# A helical minibinder against Salmonella typhi PhsB

A loop cysteine, covered by three hydrophobic binder side chains, marked the site on PhsB, the electron transfer subunit of thiosulfate reductase from Salmonella typhi. The binder, 63 residues long, met this target with two helices. All structures here were predicted by computer, and all outcomes were calculated from their interfaces rather than measured.

Target sequence: MNHLTNQYVMLHDEKRCIGCQACTVACKVLNDVPEGFSRVQVQIRAPEQASNALTHFQFVRVSCQHCENAPCVSVCPTGASYRDENGIVQVDKSRCIGCDYCVAACPFHVRYLNPQTGVADKCNFCADTRLAAGQSPACVSVCPTDALKFGRLDESEIQRWVGQKEVYRQQEARSGAVSLYRRKEVHQEGKA

Starting binder: PTPEEIQREIEELQDEVFIRLKEANERLERGDISEEELLEVFAELKILGKRIMELEELKEELN

Here is the predicted structure of the unmutated complex.
Amino acid sequence: MNHLTNQYVMLHDEKRCIGCQACTVACKVLNDVPEGFSRVQVQIRAPEQASNALTHFQFVRVSCQHCENAPCVSVCPTGASYRDENGIVQVDKSRCIGCDYCVAACPFHVRYLNPQTGVADKCNFCADTRLAAGQSPACVSVCPTDALKFGRLDESEIQRWVGQKEVYRQQEARSGAVSLYRRKEVHQEGKA
Amino acid sequence: PTPEEIQREIEELQDEVFIRLKEANERLERGDISEEELLEVFAELKILGKRIMELEELKEELN
């Protein structure tokens, strides 16, 4: 069985993202993320050509990529970090000893040690709350411009994304990042 | 309406999204916002965001 065909994926449409951080706020409230930490990073990718308006900035939303060959799983001494049958990289808090190995190993830097619980924390697609209740992750539900999509990789709508040339996966490591991104075009080809 | 007029409306709506979210986040940090109130803020942001995307589509059709 190919785990990629039925796993959960998040799609990030950079063409629609306006960088407002609604996703970050909703995630912090639902998941009790302490002040000073975040499961989600919205980063600015400056346009190659200078612009005076915020509407010309590109925003890249980075959270856990739920990697196929996750370094955070490989380095975990207790098996607290594991990839489940739905392709979600999970942290079993009862088995986590707070050793920080997974935080250091993550190539995307989207894990942290929660100082209030003493264990590792990261995006899990709201598996224990919203997905368990048949709902989309909090970030998807609150995004004002519908820049986030969530579903199974083998769904026809998600497969249409996979084939587009402007769609990419994060490439910082050979971890097998799963999340899909659609790049906002910059008019570089107009320069001749 | 002209593409310039559409772009101006988009920018005004984006500013409104940023302002409302900033205010909600400040209330959250103070402990002055309930979950129910925050959900109402997100619902309002959805209305603004939907209008932004409709205007972007219209602007694209006119260009």

Each mutant of the binder was compared with the parent, meaning the best design up to that point.

## The cysteine loop and the periphery

F18Q replaced a phenylalanine that lay against that cysteine, target C20. The mutation was predicted to be tolerated, but was not kept. Glutamine still touched C20 and hydrogen-bonded to the backbone of target G19, perhaps compensating for the lost ring.

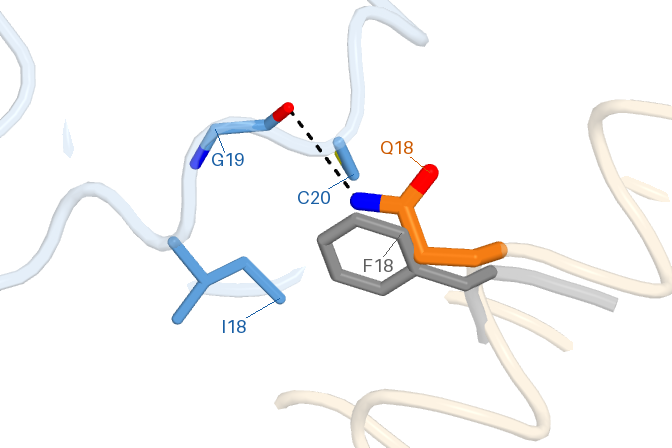
F18Q beside target I18, G19 and C20, with the old side chain gray, the new one orange and target residues blue. Each close-up shows one of several predicted models, with close polar atoms joined by dashes; some don't hold up in repeat predictions, and the text doesn't count them.

E35K reversed the charge of a helix 2 residue that had no steady target contact. This mutant outperformed the parent in silico and took its place. The lysine found no partner either, and although binder F18 gained contact with target I18, the contacts did not clearly explain the improvement.

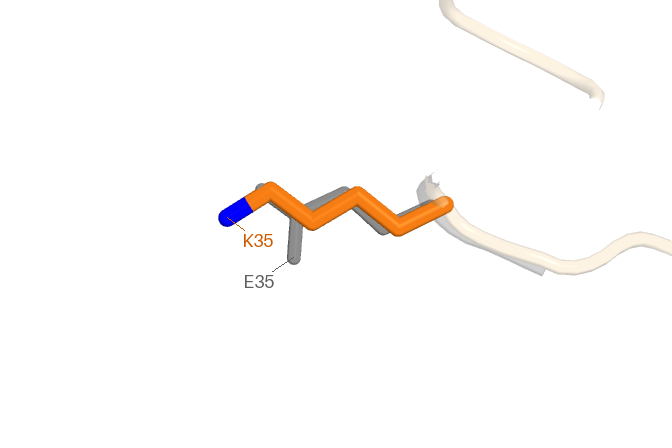
E35K, with no target residue near enough to be drawn.

Q7M altered a helix 1 glutamine that also lacked a regular partner. The prediction was essentially unchanged, and the parent stayed. Methionine reached target H56 while binder L45 lost target P144, possibly an even trade.

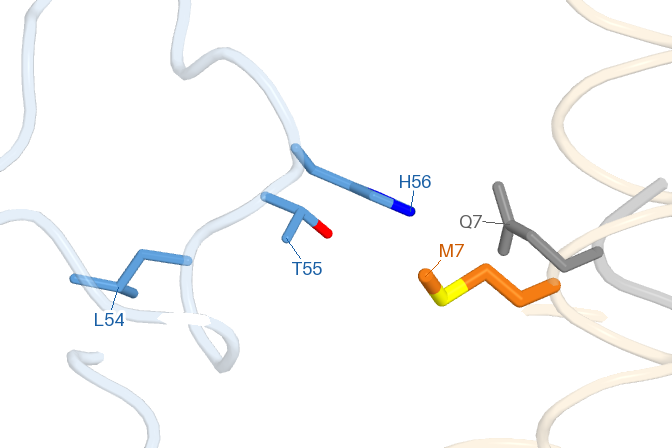
Q7M near target L54, T55 and H56.

## The central face of both helices

V17Y, F42Y and M53Y introduced three tyrosines. Binder V17 had touched target I18 and C20, F42 had nestled among target A22, V25, A26 and V142, and M53 had rested on target R16 and T145. The combination was predicted to be severely damaging. No reliable bound arrangement emerged; added bulk or buried hydroxyls may have been responsible, but no single mutation could be blamed.

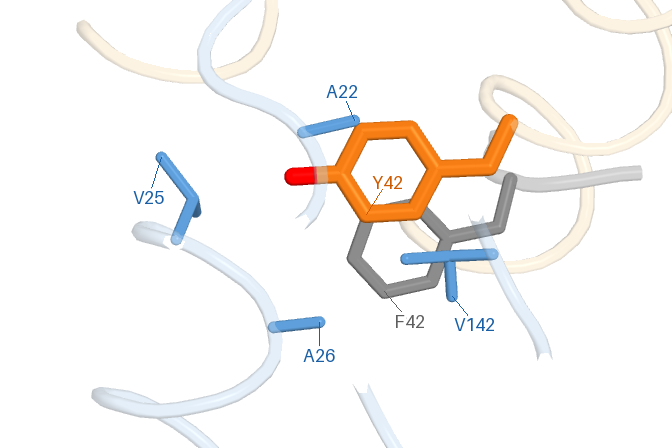
F42Y with target A22, V25, A26 and V142.

F18M, L45I and K46N came together. Binder F18 had covered target I18, G19 and C20, and L45 had met target P144. Binder K46 had touched target V142, hydrogen-bonded to the backbones of S141 and C143, and formed a salt bridge with D146. In silico, the mutant fell far below the parent. Its placement was uncertain, though a short, neutral asparagine would be unlikely to preserve the lysine's network.

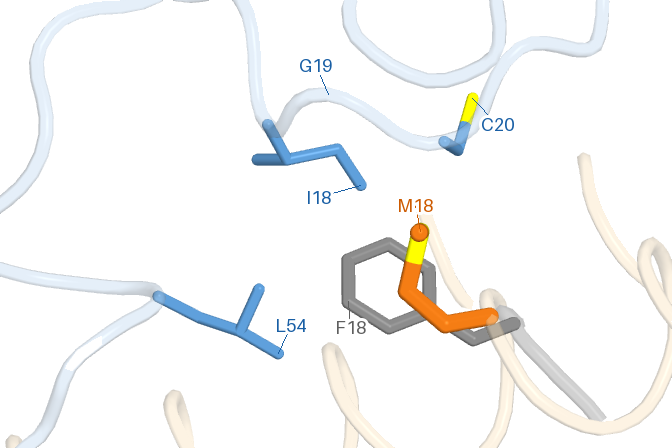
F18M with target I18, G19, C20 and L54.

L21V shortened a leucine that spanned target C20, Q21, A22 and V25. With it came M53I, at the contact with target R16 and T145, and E56M, at a position without a steady partner. The set was computed to be neutral and was not retained. Valine lost target V25, isoleucine kept both partners, and methionine grazed target K15 and I18. Small gains elsewhere may have balanced the losses.

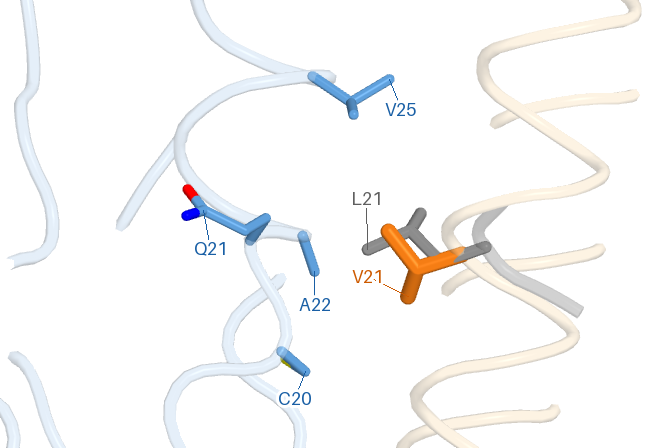
L21V beside target C20, Q21, A22 and V25.

Q7L, F18H and K46Y changed the unengaged glutamine, the ring over target I18 to C20, and the lysine paired with target D146. Heavy damage was predicted. The binder could not be placed with confidence, and this second setback involving K46 suggested, without proving, that the lysine mattered.

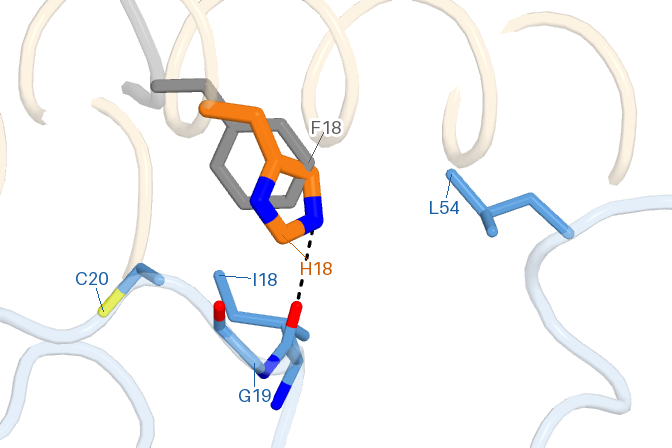
F18H with target I18, G19, C20 and L54.

F18W, F42Y and M53Q replaced side chains facing, respectively, the target's C20 loop, its helical patch around A26, and its R16 and T145. This mutant underperformed by a wide margin in silico. No trustworthy contacts could be read. F42Y was shared with the triple tyrosine mutant, hinting that a hydroxyl suited that nonpolar patch poorly, although binder M53 had also changed both times.

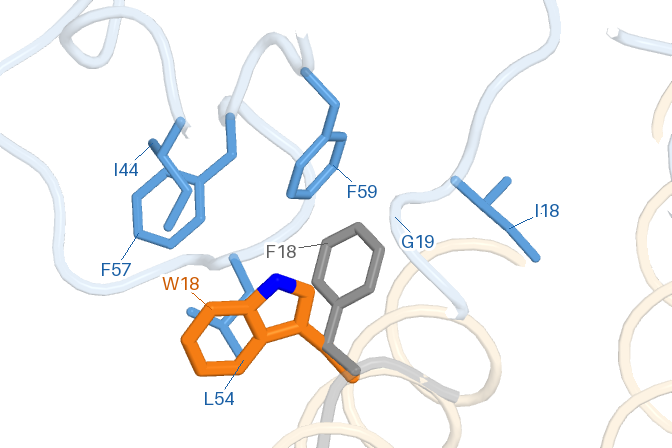
F18W, with the old binder laid onto the new pose, among target I18, G19, I44, L54, F57 and F59.

## Helix 1 along the cysteine loop

Q7T, F18V and K59T exchanged two residues lacking steady contacts and the phenylalanine over target I18, G19 and C20. They were predicted to be tolerated, leaving the parent in place. Valine reached only target C20, while binder Q14 picked up target L54. An aromatic ring at position 18 thus appeared dispensable.

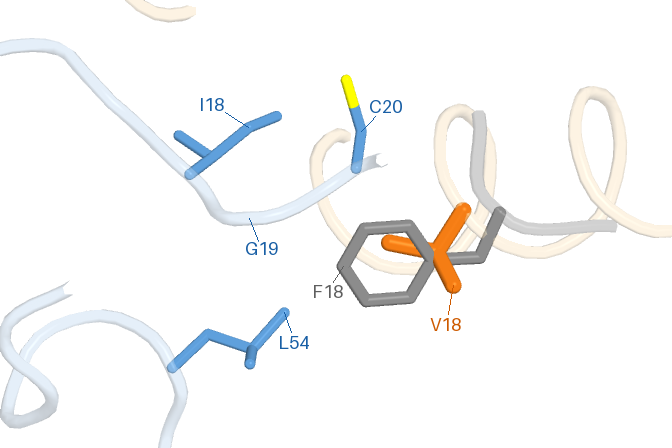
F18V near target I18, G19, C20 and L54.

D15M and F18W replaced an aspartate with no lasting target contact and enlarged the same ring over the C20 loop. Predicted to be advantageous, the pair joined E35K in the parent. Tryptophan hydrogen-bonded to the backbone of target I18 and lay against target C20 and F59, whereas methionine made no steady contact. The indole's broad surface and NH donor offered the likelier explanation, though neither mutation was tested alone.

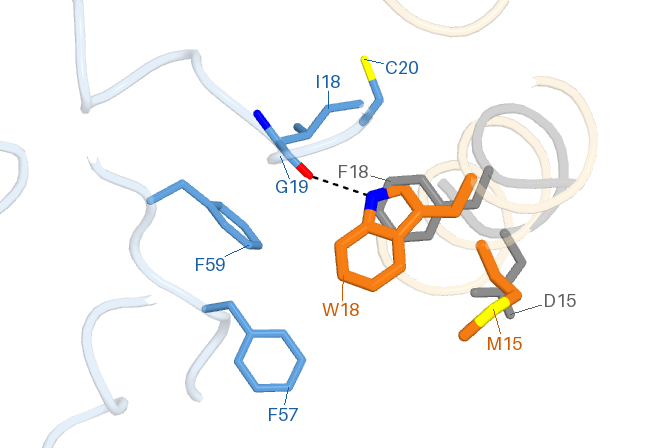
F18W and D15M with target I18, G19, C20, F57 and F59.

L21T put a small polar residue in place of the leucine touching target C20, Q21, A22 and V25. It underperformed in silico and was set aside. Threonine no longer reached target V25, and binder M53 lost target R16. Because valine had also lost V25 in a tolerated mutant, polarity or the differing background may have mattered more than size.

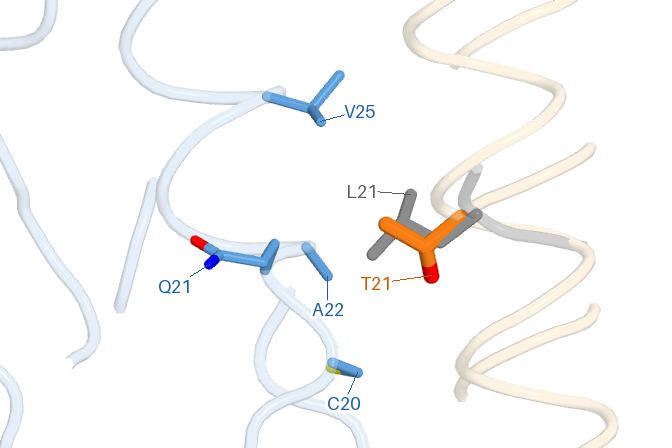
L21T beside target C20, Q21, A22 and V25.

The same leucine was replaced in a mutant combining E12R, Q14I and L21T; binder E12 had lacked a steady partner, and Q14 had touched target I18. A slight advantage was predicted, and all three were carried forward. Isoleucine stayed on target I18, arginine made no stable contact, and threonine held only target Q21 and A22. Binder E11 gained a hydrogen bond to the backbone of target L54, and binder N25 one to target K28. The two companions apparently outweighed the cost of L21T, perhaps through better hydrophobic packing at position 14.

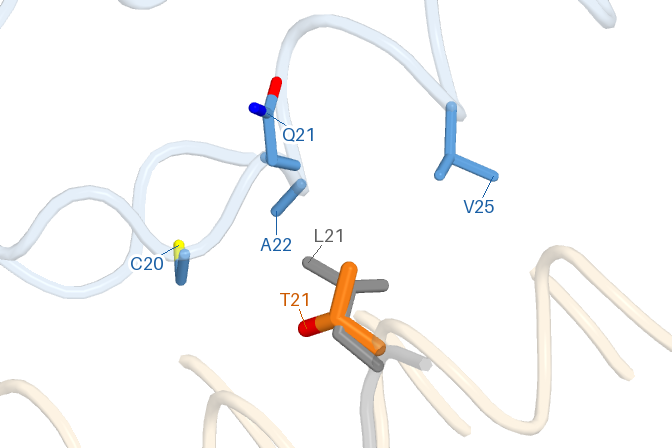
L21T in the triple mutant, with target C20, Q21, A22 and V25.

## Helix 2 and its neighbours

E56K reversed the charge of a glutamate that only brushed target T55. It made no appreciable difference in silico and was not adopted. Lysine skimmed target K15 and T55, so the position was probably too peripheral to matter much.

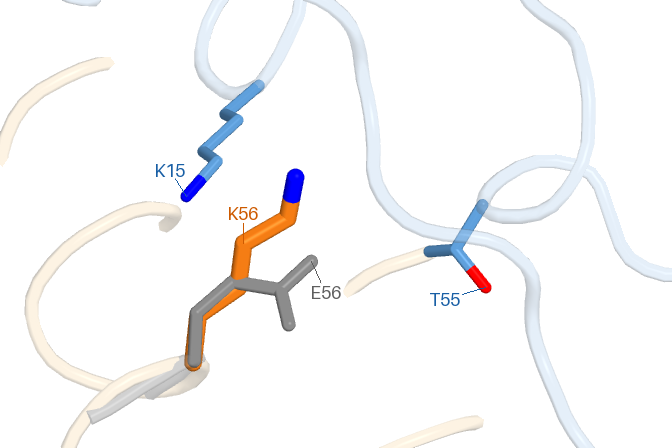
E56K near target K15 and T55.

F42M and L45V changed the ring among target A22, V25, A26 and V142 and the leucine on target P144. The pair was predicted to be damaging, and the parent remained. Valine kept P144, but methionine lost V25 and A26, and binder Q7 and E11 lost their hydrogen bonds to the target. Poorer coverage of the helical patch was a plausible cause, although the mutations were not separated.

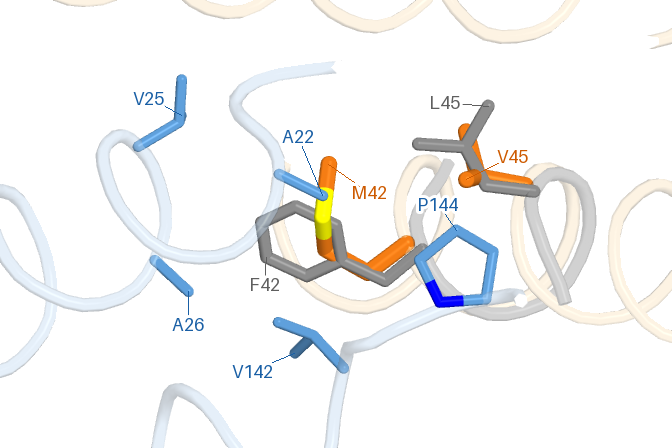
F42M and L45V with target A22, V25, A26, V142 and P144.

## The whole interface

The best design carried E12R, Q14I, D15M, F18W, L21T and E35K, and it far outperformed the starting binder in silico.

Final binder: PTPEEIQREIERLIMEVWIRTKEANERLERGDISKEELLEVFAELKILGKRIMELEELKEELN

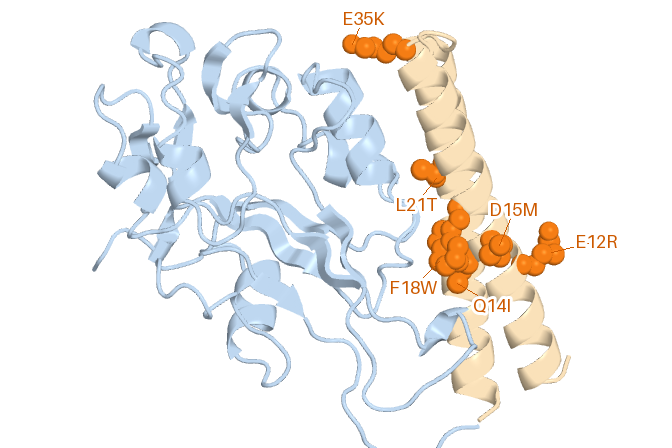
The final complex, with the target pale blue, the binder pale orange and side chains that differ from the start as orange spheres.

On binder helix 1, the predictions favored hydrophobic side chains at positions 14 and 17 against target I18, and tryptophan at 18 to cover target C20 and hydrogen-bond to the loop backbone. At position 21, facing target Q21 and A22, leucine was preferred to threonine in the only direct comparison, even though the best design carried threonine.

On helix 2, they favored phenylalanine at 42 on the nonpolar helical patch, lysine at 46 for the target's C143 backbone and D146, and aliphatic side chains at 45 and 53 beside target P144 and T145. Lysine was also preferred to glutamate at 35, for reasons the contacts left unclear. The changes to avoid, judged only from combined mutations, were tyrosine or methionine at 42 and loss of the lysine at 46.